# Exploring substitutions in a minibinder for flavanone 3-dioxygenase

The target is flavanone 3-dioxygenase from Mesangiospermae.

Target sequence: MQGEVVQDWREIVTYFSYPIHARDYTRWPDKPEGWRAVVEEYSAKLMELAGNLLSVLSEAMGLDREALTQACIEMDQKLVVNFYPKCPQPDLTLGLKRHTDPGTITLLLQDQVGGLQATKDGGATWITVQPVQNAFVVNLGDHGHYLSNGRFKNVDHQAVVNSNCSRLSIATFQNPAPDAVVYPLAVREGERPVMEEAITFAEMYRRKMSRGLELDRLKKLAKMENKQEGAAGQNA

Starting binder sequence: MSRRDRDRDRRRRRDRNGRFSEEELEEIAEALKNILELLRNGKLPLILIILDRMIVLKVDGNKIEVIRIK

Backbone model:
């Protein structure tokens, strides 16, 4: 494969847990014994936690407590188990490249190894989110950001790797239904909407994924150009 | 395609188990059970990254209390 680019230094397993009718248990592990029951209970509890968090955030916006959850219509939930192997050259790659989450709210359970980083300035500086024993890290996605008219930030984040330890995390993504409308729920006097037009979540997601694919292609081309310059010697 | 190449492709692919062994899934399941116990007992801290701040919360059943703001 010419010009192969290792995008992320991780292995994942994904479980789609809500809505319940969309579950496909043939895609869930059938071992060890009791795995499905644990994941079912965990996902149900995180649905409750996410709902309670969104109720608090709705009230923080001066809205009815159900405003954010109602805007989701019927939440989709997926659980992603991230495994980040030891990396021989951790300064040359990322476990998970910089991104924002597309959905409403994310609940991340991480081990004590560390590696989650956030940026507020487009990647110029990175802040480490230090592990706290048994804590969830909670961040908003693009949908939550737009619904709040920018009051809640959809933080850019990444995961770094290291040569000494593997890392494990379990992210639970709470997304709205595909037909949910993405637009600010309230625009205060003197504010502008953070987006020009209402779109469905499905369309917002499609646009986001399309931009991601284009960026990956451009990065691949830039790496090929840098290899040519490096091979011919250093210009600077 | 060599066995090493297929093994590397398997590590990169995302499927129902990925490269997780049954033993590793048992370890993950035990971690999830411990978190579930904390959730039931209202002892689970949260770190919110939403306003350029870290906010520590405690969940107690369906109630959420703010413990600390940093």
């Amino acid at each position: 494969m010419q010009g192969e680019v290792v995008q992320d230094w991780r292995e994942i397993v994904t479980y789609f847990s809500y809505p319940i009718h969309a579950r496909d248990y043939t895609r869930w592990p059938d071992k060890p014994e009791g795995w499905r029951a644990v994941v079912e209970e965990y996902s149900a509890k995180l649905m409750e936690l996410a709902g309670n968090l969104l109720s608090v955030l709705s009230e923080a916006m001066g809205l009815d407590r159900e405003a954010l959850t109602q805007a989701c219509i019927e939440m989709d939930q997926k659980l992603v188990v991230n495994f980040y192997p030891k990396c021989p050259q951790p300064d040359l790659t990322l476990g998970l490249k910089r991104h924002t989450d597309p959905g409403t709210i994310t609940l991340l359970l991480q081990d004590q190894v560390g590696g989650l980083q956030a940026t507020k300035d487009g990647g110029a500086t990175w802040i480490t989110v230090q592990p706290v024993q048994n804590a969830f890290v909670v961040n908003l996605g693009d949908h939550g950001h737009y619904l709040s008219n920018g009051r809640f930030k959809n933080v850019d984040h990444q995961a770094v790797v290291n040569s000494n330890c593997s890392r494990l995390s379990i992210a639970t993504f709470q997304n709205p239904a595909p037909d949910a409308v993405v637009y600010p729920l309230a625009v205060r006097e003197g504010e502008r909407p953070v987006m020009e037009e209402a779109i469905t979540f499905a369309e917002m997601y499609r646009r986001k994924m399309s931009r991601g694919l284009e960026l990956d292609r451009l990065k691949k081309l830039a790496k090929m150009e840098n290899k040519q310059e490096g091979a011919a010697g250093q210009n600077a | 395609m060599s066995r090493r190449d297929r093994d590397r492709d398997r590590r990169r692919r995302r499927d129902r188990n990925g490269r997780f062994s049954e033993e590793e899934l048992e370890e993950i399941a035990e971690a999830l059970k411990n978190i579930l116990e904390l959730l039931r007992n209202g002892k689970l801290p949260l770190i919110l990254i939403i306003l350029d701040r870290m906010i520590v919360l405690k969940v107690d059943g369906n109630k959420i209390e703010v413990i600390r703001i940093k």

All structures and binding effects described here are computed, and none has been measured in an experiment.

## D15N

Does the charge on binder loop residue D15 matter?

Prediction: D15N scores about level with the parent sequence, which is kept. Aspartate only grazes target I12, and neutral asparagine finds no lasting partner, so there seems to be little at stake.

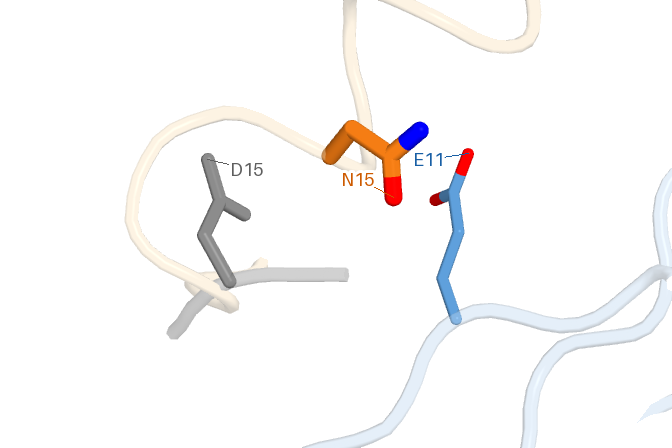
D15N near target E11, with the old binder overlaid on the new pose, the old side chain gray, the new one orange and target residues blue. The close-ups each come from a single predicted structure, whose polar contacts are dashed; the description keeps to bonds found in a majority of the models.

## R40H

Can histidine replace arginine in the binder's second helix?

Prediction: The calculation has no clear preference, so R40 stays. Its salt bridge with target E41 becomes a hydrogen bond from histidine, which may be an adequate replacement.

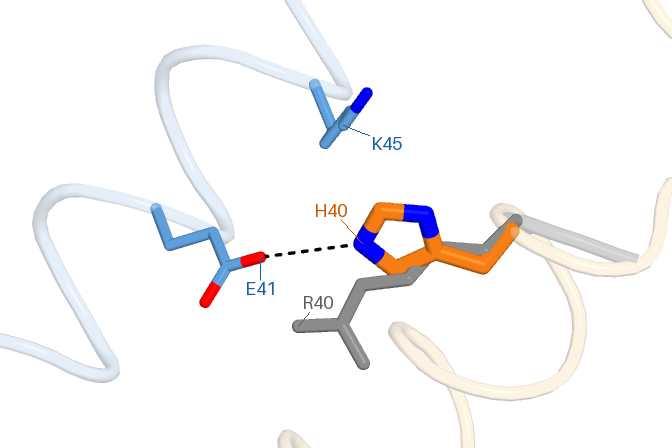
R40H with target E41 and K45.

## L36F

What happens when L36, a turn earlier on that helix, becomes aromatic?

Prediction: L36F is predicted to weaken binding and is dropped. Leucine nestles against target E41, Y42 and K45, whereas the phenylalanine design cannot be placed reliably. The rigid ring may be too bulky for this space.

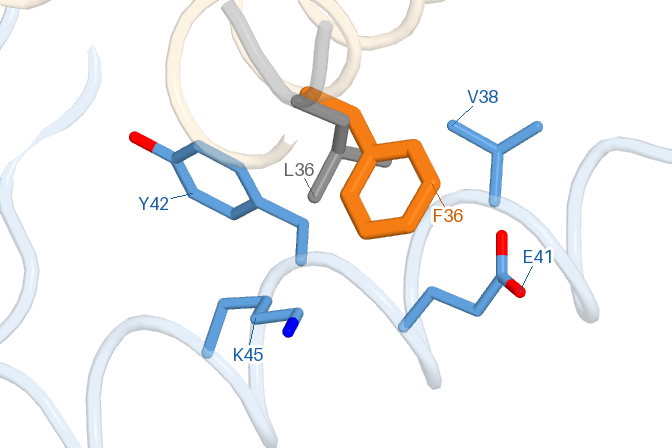
L36F with target V38, E41, Y42 and K45.

## A29Q

How does a longer, polar side chain fare at position 29 of the second helix?

Prediction: A29Q is favored by the calculation and enters the parent sequence. Alanine touches target W35. In a shifted pose, glutamine keeps that contact, reaches target P32 and V38, and hydrogen-bonds to the backbone of E33. Its length and amide tip probably let it both fill space and satisfy a polar backbone group.

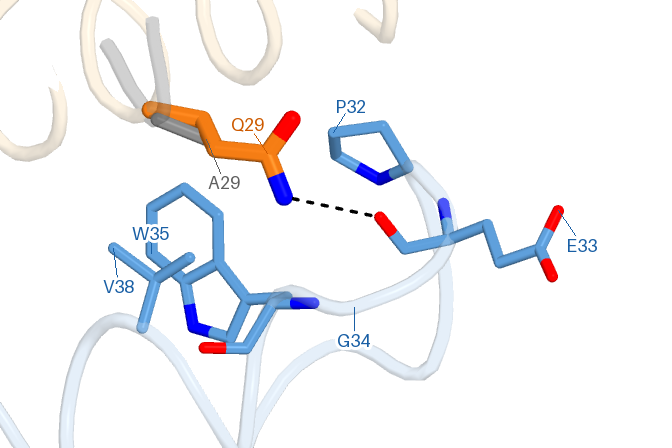
A29Q with target P32, E33, W35 and V38.

## L32K

Can the second helix carry a positive charge at position 32?

Prediction: L32K scores far below the parent sequence and is discarded. Leucine sits against target V38, Y42 and I170, but with lysine no dependable binding pose emerges. The likely cause is the cost of burying a charge among these hydrophobic residues.

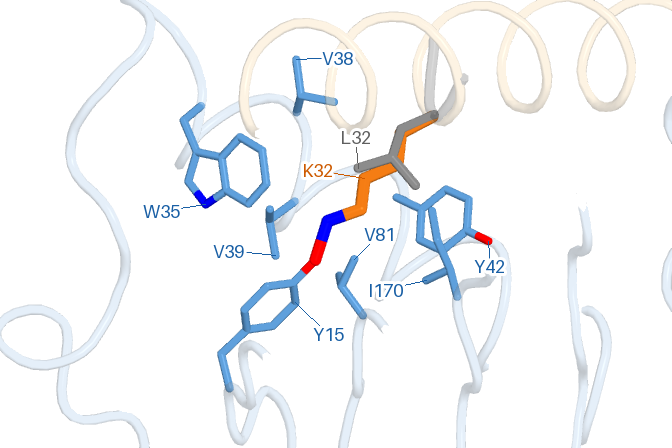
L32K with target residues including W35, V38, Y42 and I170.

## L32A

What about a small, nonpolar residue at the same position?

Prediction: L32A is inferior by the score, so leucine remains. The binder shifts, and alanine still meets target Y42 but loses V38 and I170. This patch apparently needs enough side chain to fill it, as well as nonpolar chemistry.

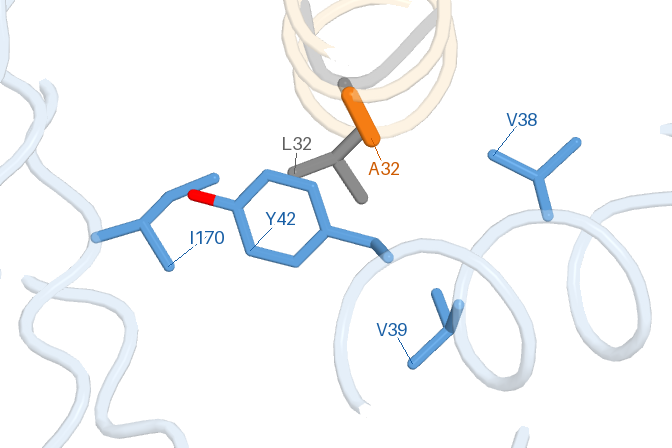
L32A with target V38, V39, Y42 and I170.

## E22P

What does proline do near the start of the second helix?

Prediction: E22P leaves predicted binding about the same and is not kept. Glutamate brushes target K31, while proline has no consistent contact. The pose moves and binder I49 loses touch with target V137. Proline is often tolerated in a helix's first turn, which may apply here.

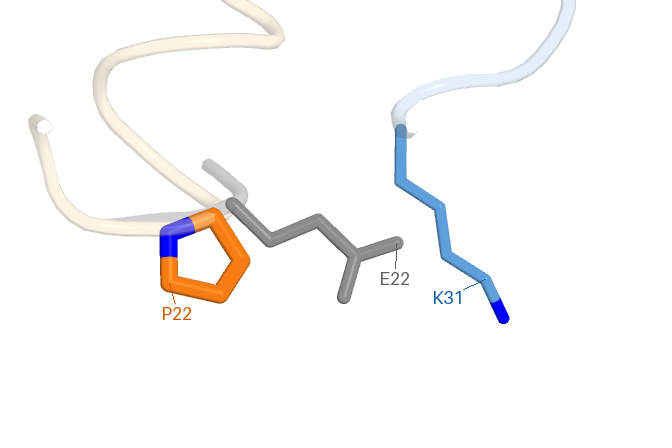
E22P with target K31.

## L51Y

How does tyrosine suit the loop after the binder's first strand?

Prediction: L51Y is predicted to destabilize the complex and is set aside. Leucine skims target K153 and V155, whereas tyrosine rests against R151 and K153 in a shifted pose. Accommodating the ring may cost more than the closer contact returns.

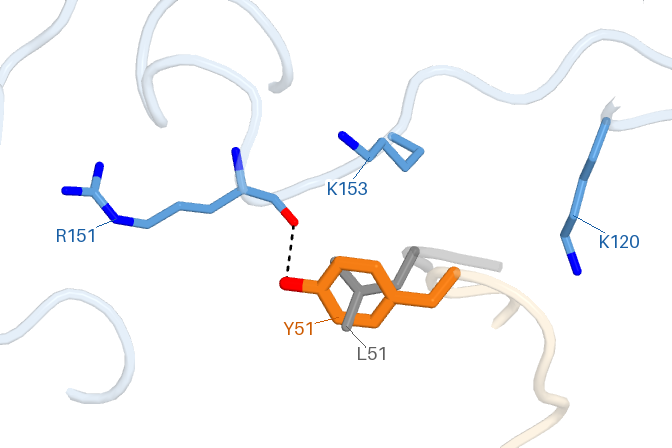
L51Y with target K120, R151 and K153.

## D9S

Does exchanging aspartate for serine in the first helix change anything?

Prediction: D9S roughly ties with the parent sequence, which stands. Neither residue engages the target steadily. The pose shifts and binder P45 loses its packing against target A135, with no evident penalty.

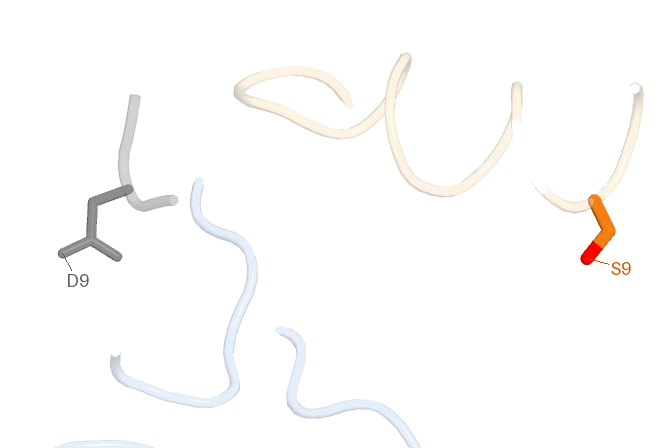
D9S with the old binder overlaid on the new pose and no target residue near enough to draw.

## R40M

Can nonpolar methionine stand in for R40 on the second helix?

Prediction: The calculation disfavors R40M, and arginine is retained. The salt bridge to target E41 gives way to a glancing contact. As the pose shifts, binder N34 gains a hydrogen bond to target N134 and binder L46 meets target V138, but these do not compensate. Since histidine is tolerated, the likely requirement is a polar partner for E41.

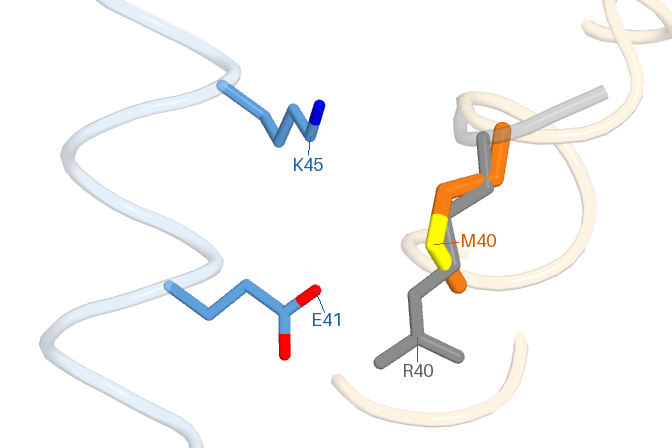
R40M with target E41 and K45.

## P45K

What follows from replacing proline with lysine in the binder's first strand?

Prediction: P45K is predicted to strengthen binding and joins A29Q in the parent sequence. Like proline, lysine lies against target A135 and makes a backbone hydrogen bond with F136. It also bonds to the backbone of target N134. Proline lacks a backbone NH, so the benefit plausibly comes from fuller strand pairing and may owe little to the charge.

The pose also shifts, which could contribute. Binder E22, L46 and I50 gain contact with target K31, V138 and F152, respectively, while binder I35 and I64 part from target N134 and V56.

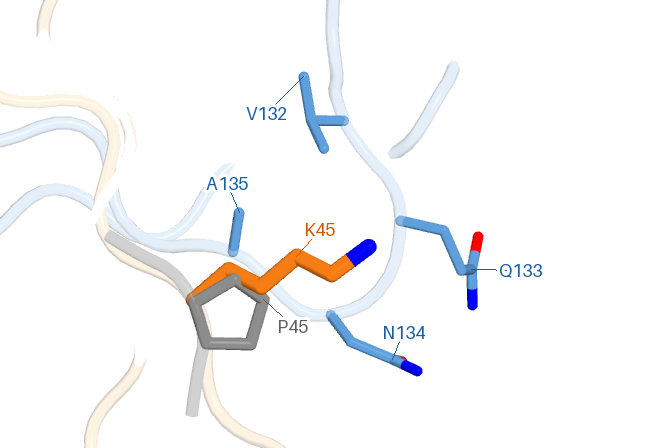
P45K with target V132, Q133, N134 and A135.

## R12E

Does reversing the charge at position 12 of the first helix matter?

Prediction: R12E is essentially neutral by the score and is not adopted. Although the pose moves, neither arginine nor glutamate holds a contact with the target.

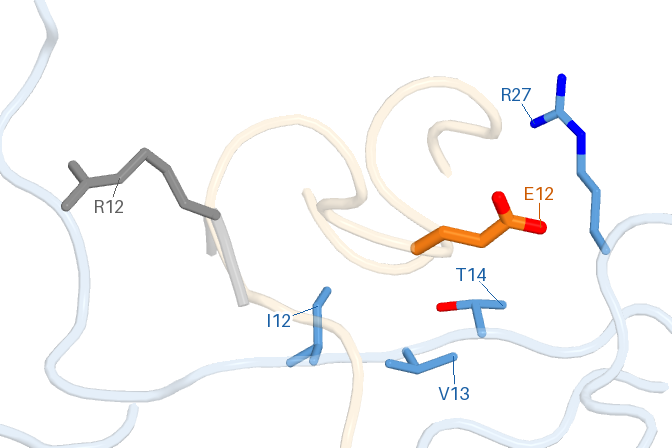
R12E with target I12, V13, T14 and R27, the old binder overlaid on the new pose.

## L51G

What if loop position 51 loses its side chain altogether?

Prediction: L51G scores above the parent sequence and is carried forward with A29Q and P45K. Leucine here only brushes target R151 and K153, and glycine just grazes K153. The binder resettles: its E27 meets target L168, its N62 hydrogen-bonds to target N52, and its I50 leaves target L140.

The contacts at position 51 do not explain the gain themselves. Taken with L51Y, the result suggests that a small, flexible residue lets the rest of the binder sit better.

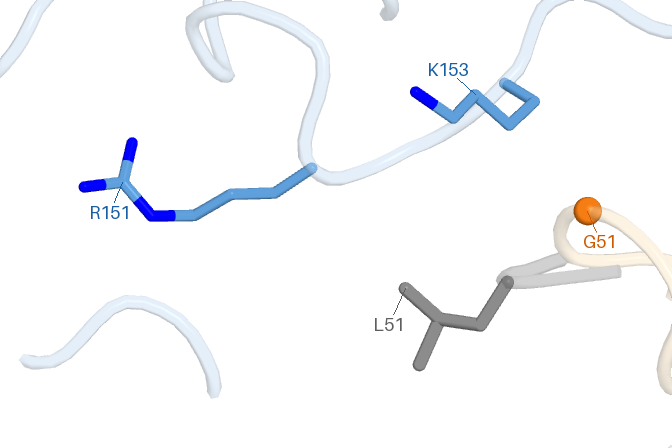
L51G with target R151 and K153.

## E22L

How does hydrophobic leucine fare near the start of the second helix?

Prediction: E22L makes no appreciable difference to modelled binding, so glutamate stays. A faint touch on target K31 becomes packing against K31 and P32, but binder N62 loses its hydrogen bond to target N52. The added packing may simply be worth little.

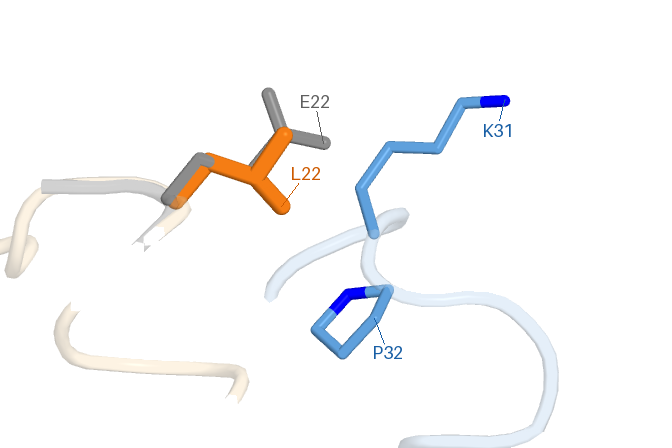
E22L with target K31 and P32.

## L25Y

What does an aromatic ring do at position 25 of the second helix?

Prediction: L25Y is neither favored nor disfavored, and the parent sequence is unchanged. Tyrosine leans on target P29 and W35 just as leucine does, while the bond from binder N62 to target N52 disappears. There seems to be room for the ring, but it finds no new partner.

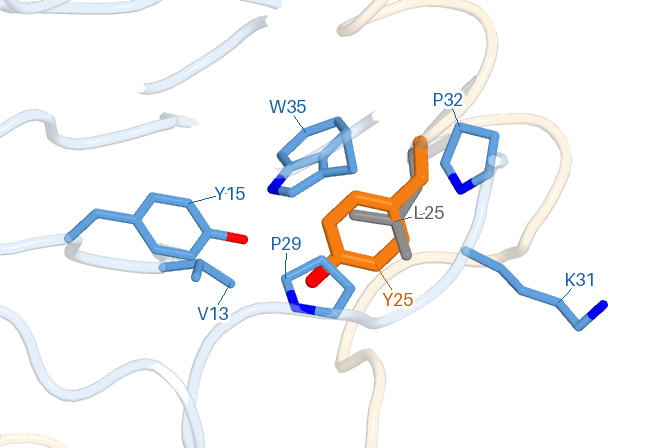
L25Y with target residues including P29, P32 and W35.

## E22M

How does flexible methionine compare with glutamate at position 22?

Prediction: E22M scores on a par with the parent sequence and is not retained. Where glutamate skims target K31, methionine packs against K31 and P32, this time without costing binder N62 its hydrogen bond. That supports the idea that packing here adds little.

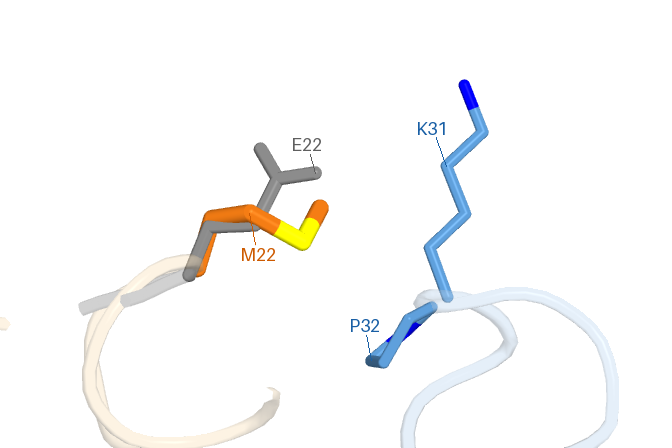
E22M with target K31 and P32.

## R12E in the G51 background

Does this first-helix charge reversal behave differently once the parent sequence carries L51G?

Prediction: R12E again scores about the same and is left out. Position 12 has no stable target contact before or after. Binder E27 loses its contact with target L168 at no apparent cost.

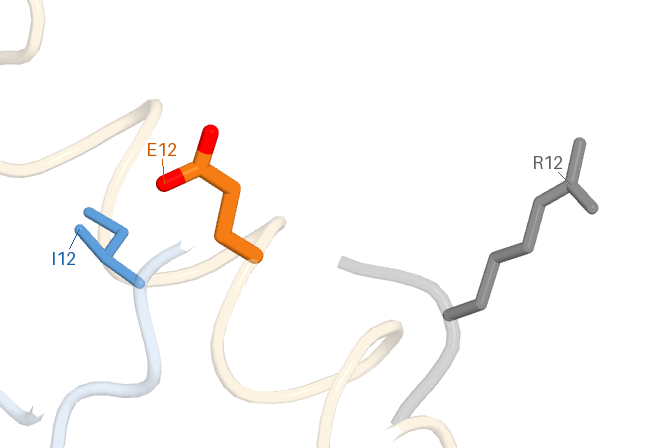
R12E with target I12, the old binder overlaid on the new pose.

## R11E

What about reversing the neighboring charge in the first helix?

Prediction: With R11E, expected binding is about unchanged, and arginine stays. Neither side chain settles against the target, which probably explains the indifference. Binder E27 again separates from target L168.

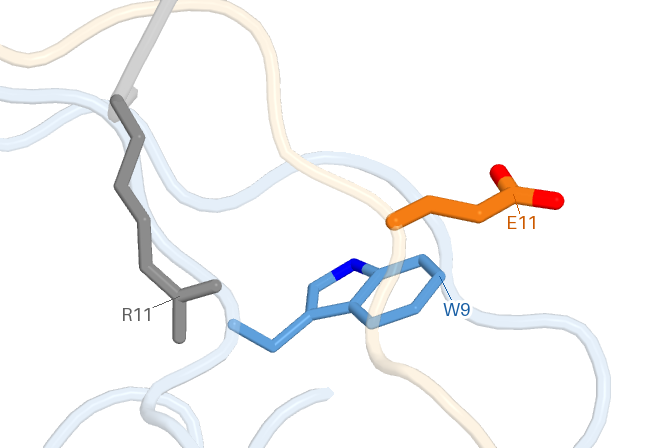
R11E with target W9.

## A29Q+P45K+L51G

The best design overall carries A29Q+P45K+L51G. It is far superior to the starting binder by the score, and its interface is predicted with confidence.

Final binder sequence: MSRRDRDRDRRRRRDRNGRFSEEELEEIQEALKNILELLRNGKLKLILIIGDRMIVLKVDGNKIEVIRIK

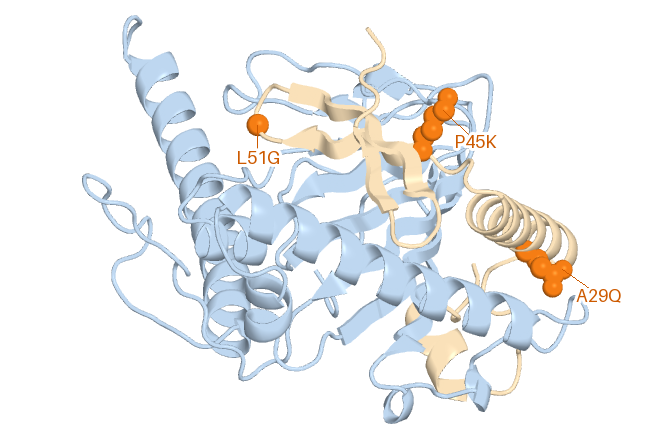
The final complex, with the target pale blue, the binder pale orange and A29Q+P45K+L51G marked by orange spheres.

## What this target wants from a binder

The predictions favor a helix with a well-fitted hydrophobic face. Binder L25, I28, L32, I35 and L36 cover a surface that includes target W35, V38, Y42, F136 and I170, while binder F20 reaches target V13, V81 and F83. Leucine is preferred over the alternatives tried at 32 and 36. Polar groups are favored where they have partners: glutamine at 29 for the target's E33 backbone, and arginine or histidine at 40 for target E41.

They also favor a strand, binder residues 45 to 49, whose backbone pairs with target N134, F136 and V138. Lysine is preferred to proline at its start, and glycine to larger residues just beyond it at 51. Hydrophobic binder L46, I47, L48 and I49 pack along the target, and binder V59 and I64 meet the target helix carrying L49 and V56, though these positions are untested.

The calculations argue against lysine or alanine at binder position 32, phenylalanine at 36, methionine at 40 and tyrosine at 51. They show little to gain from the substitutions tried at 9, 11, 12, 15, 22 and 25, even where these add contact with the target.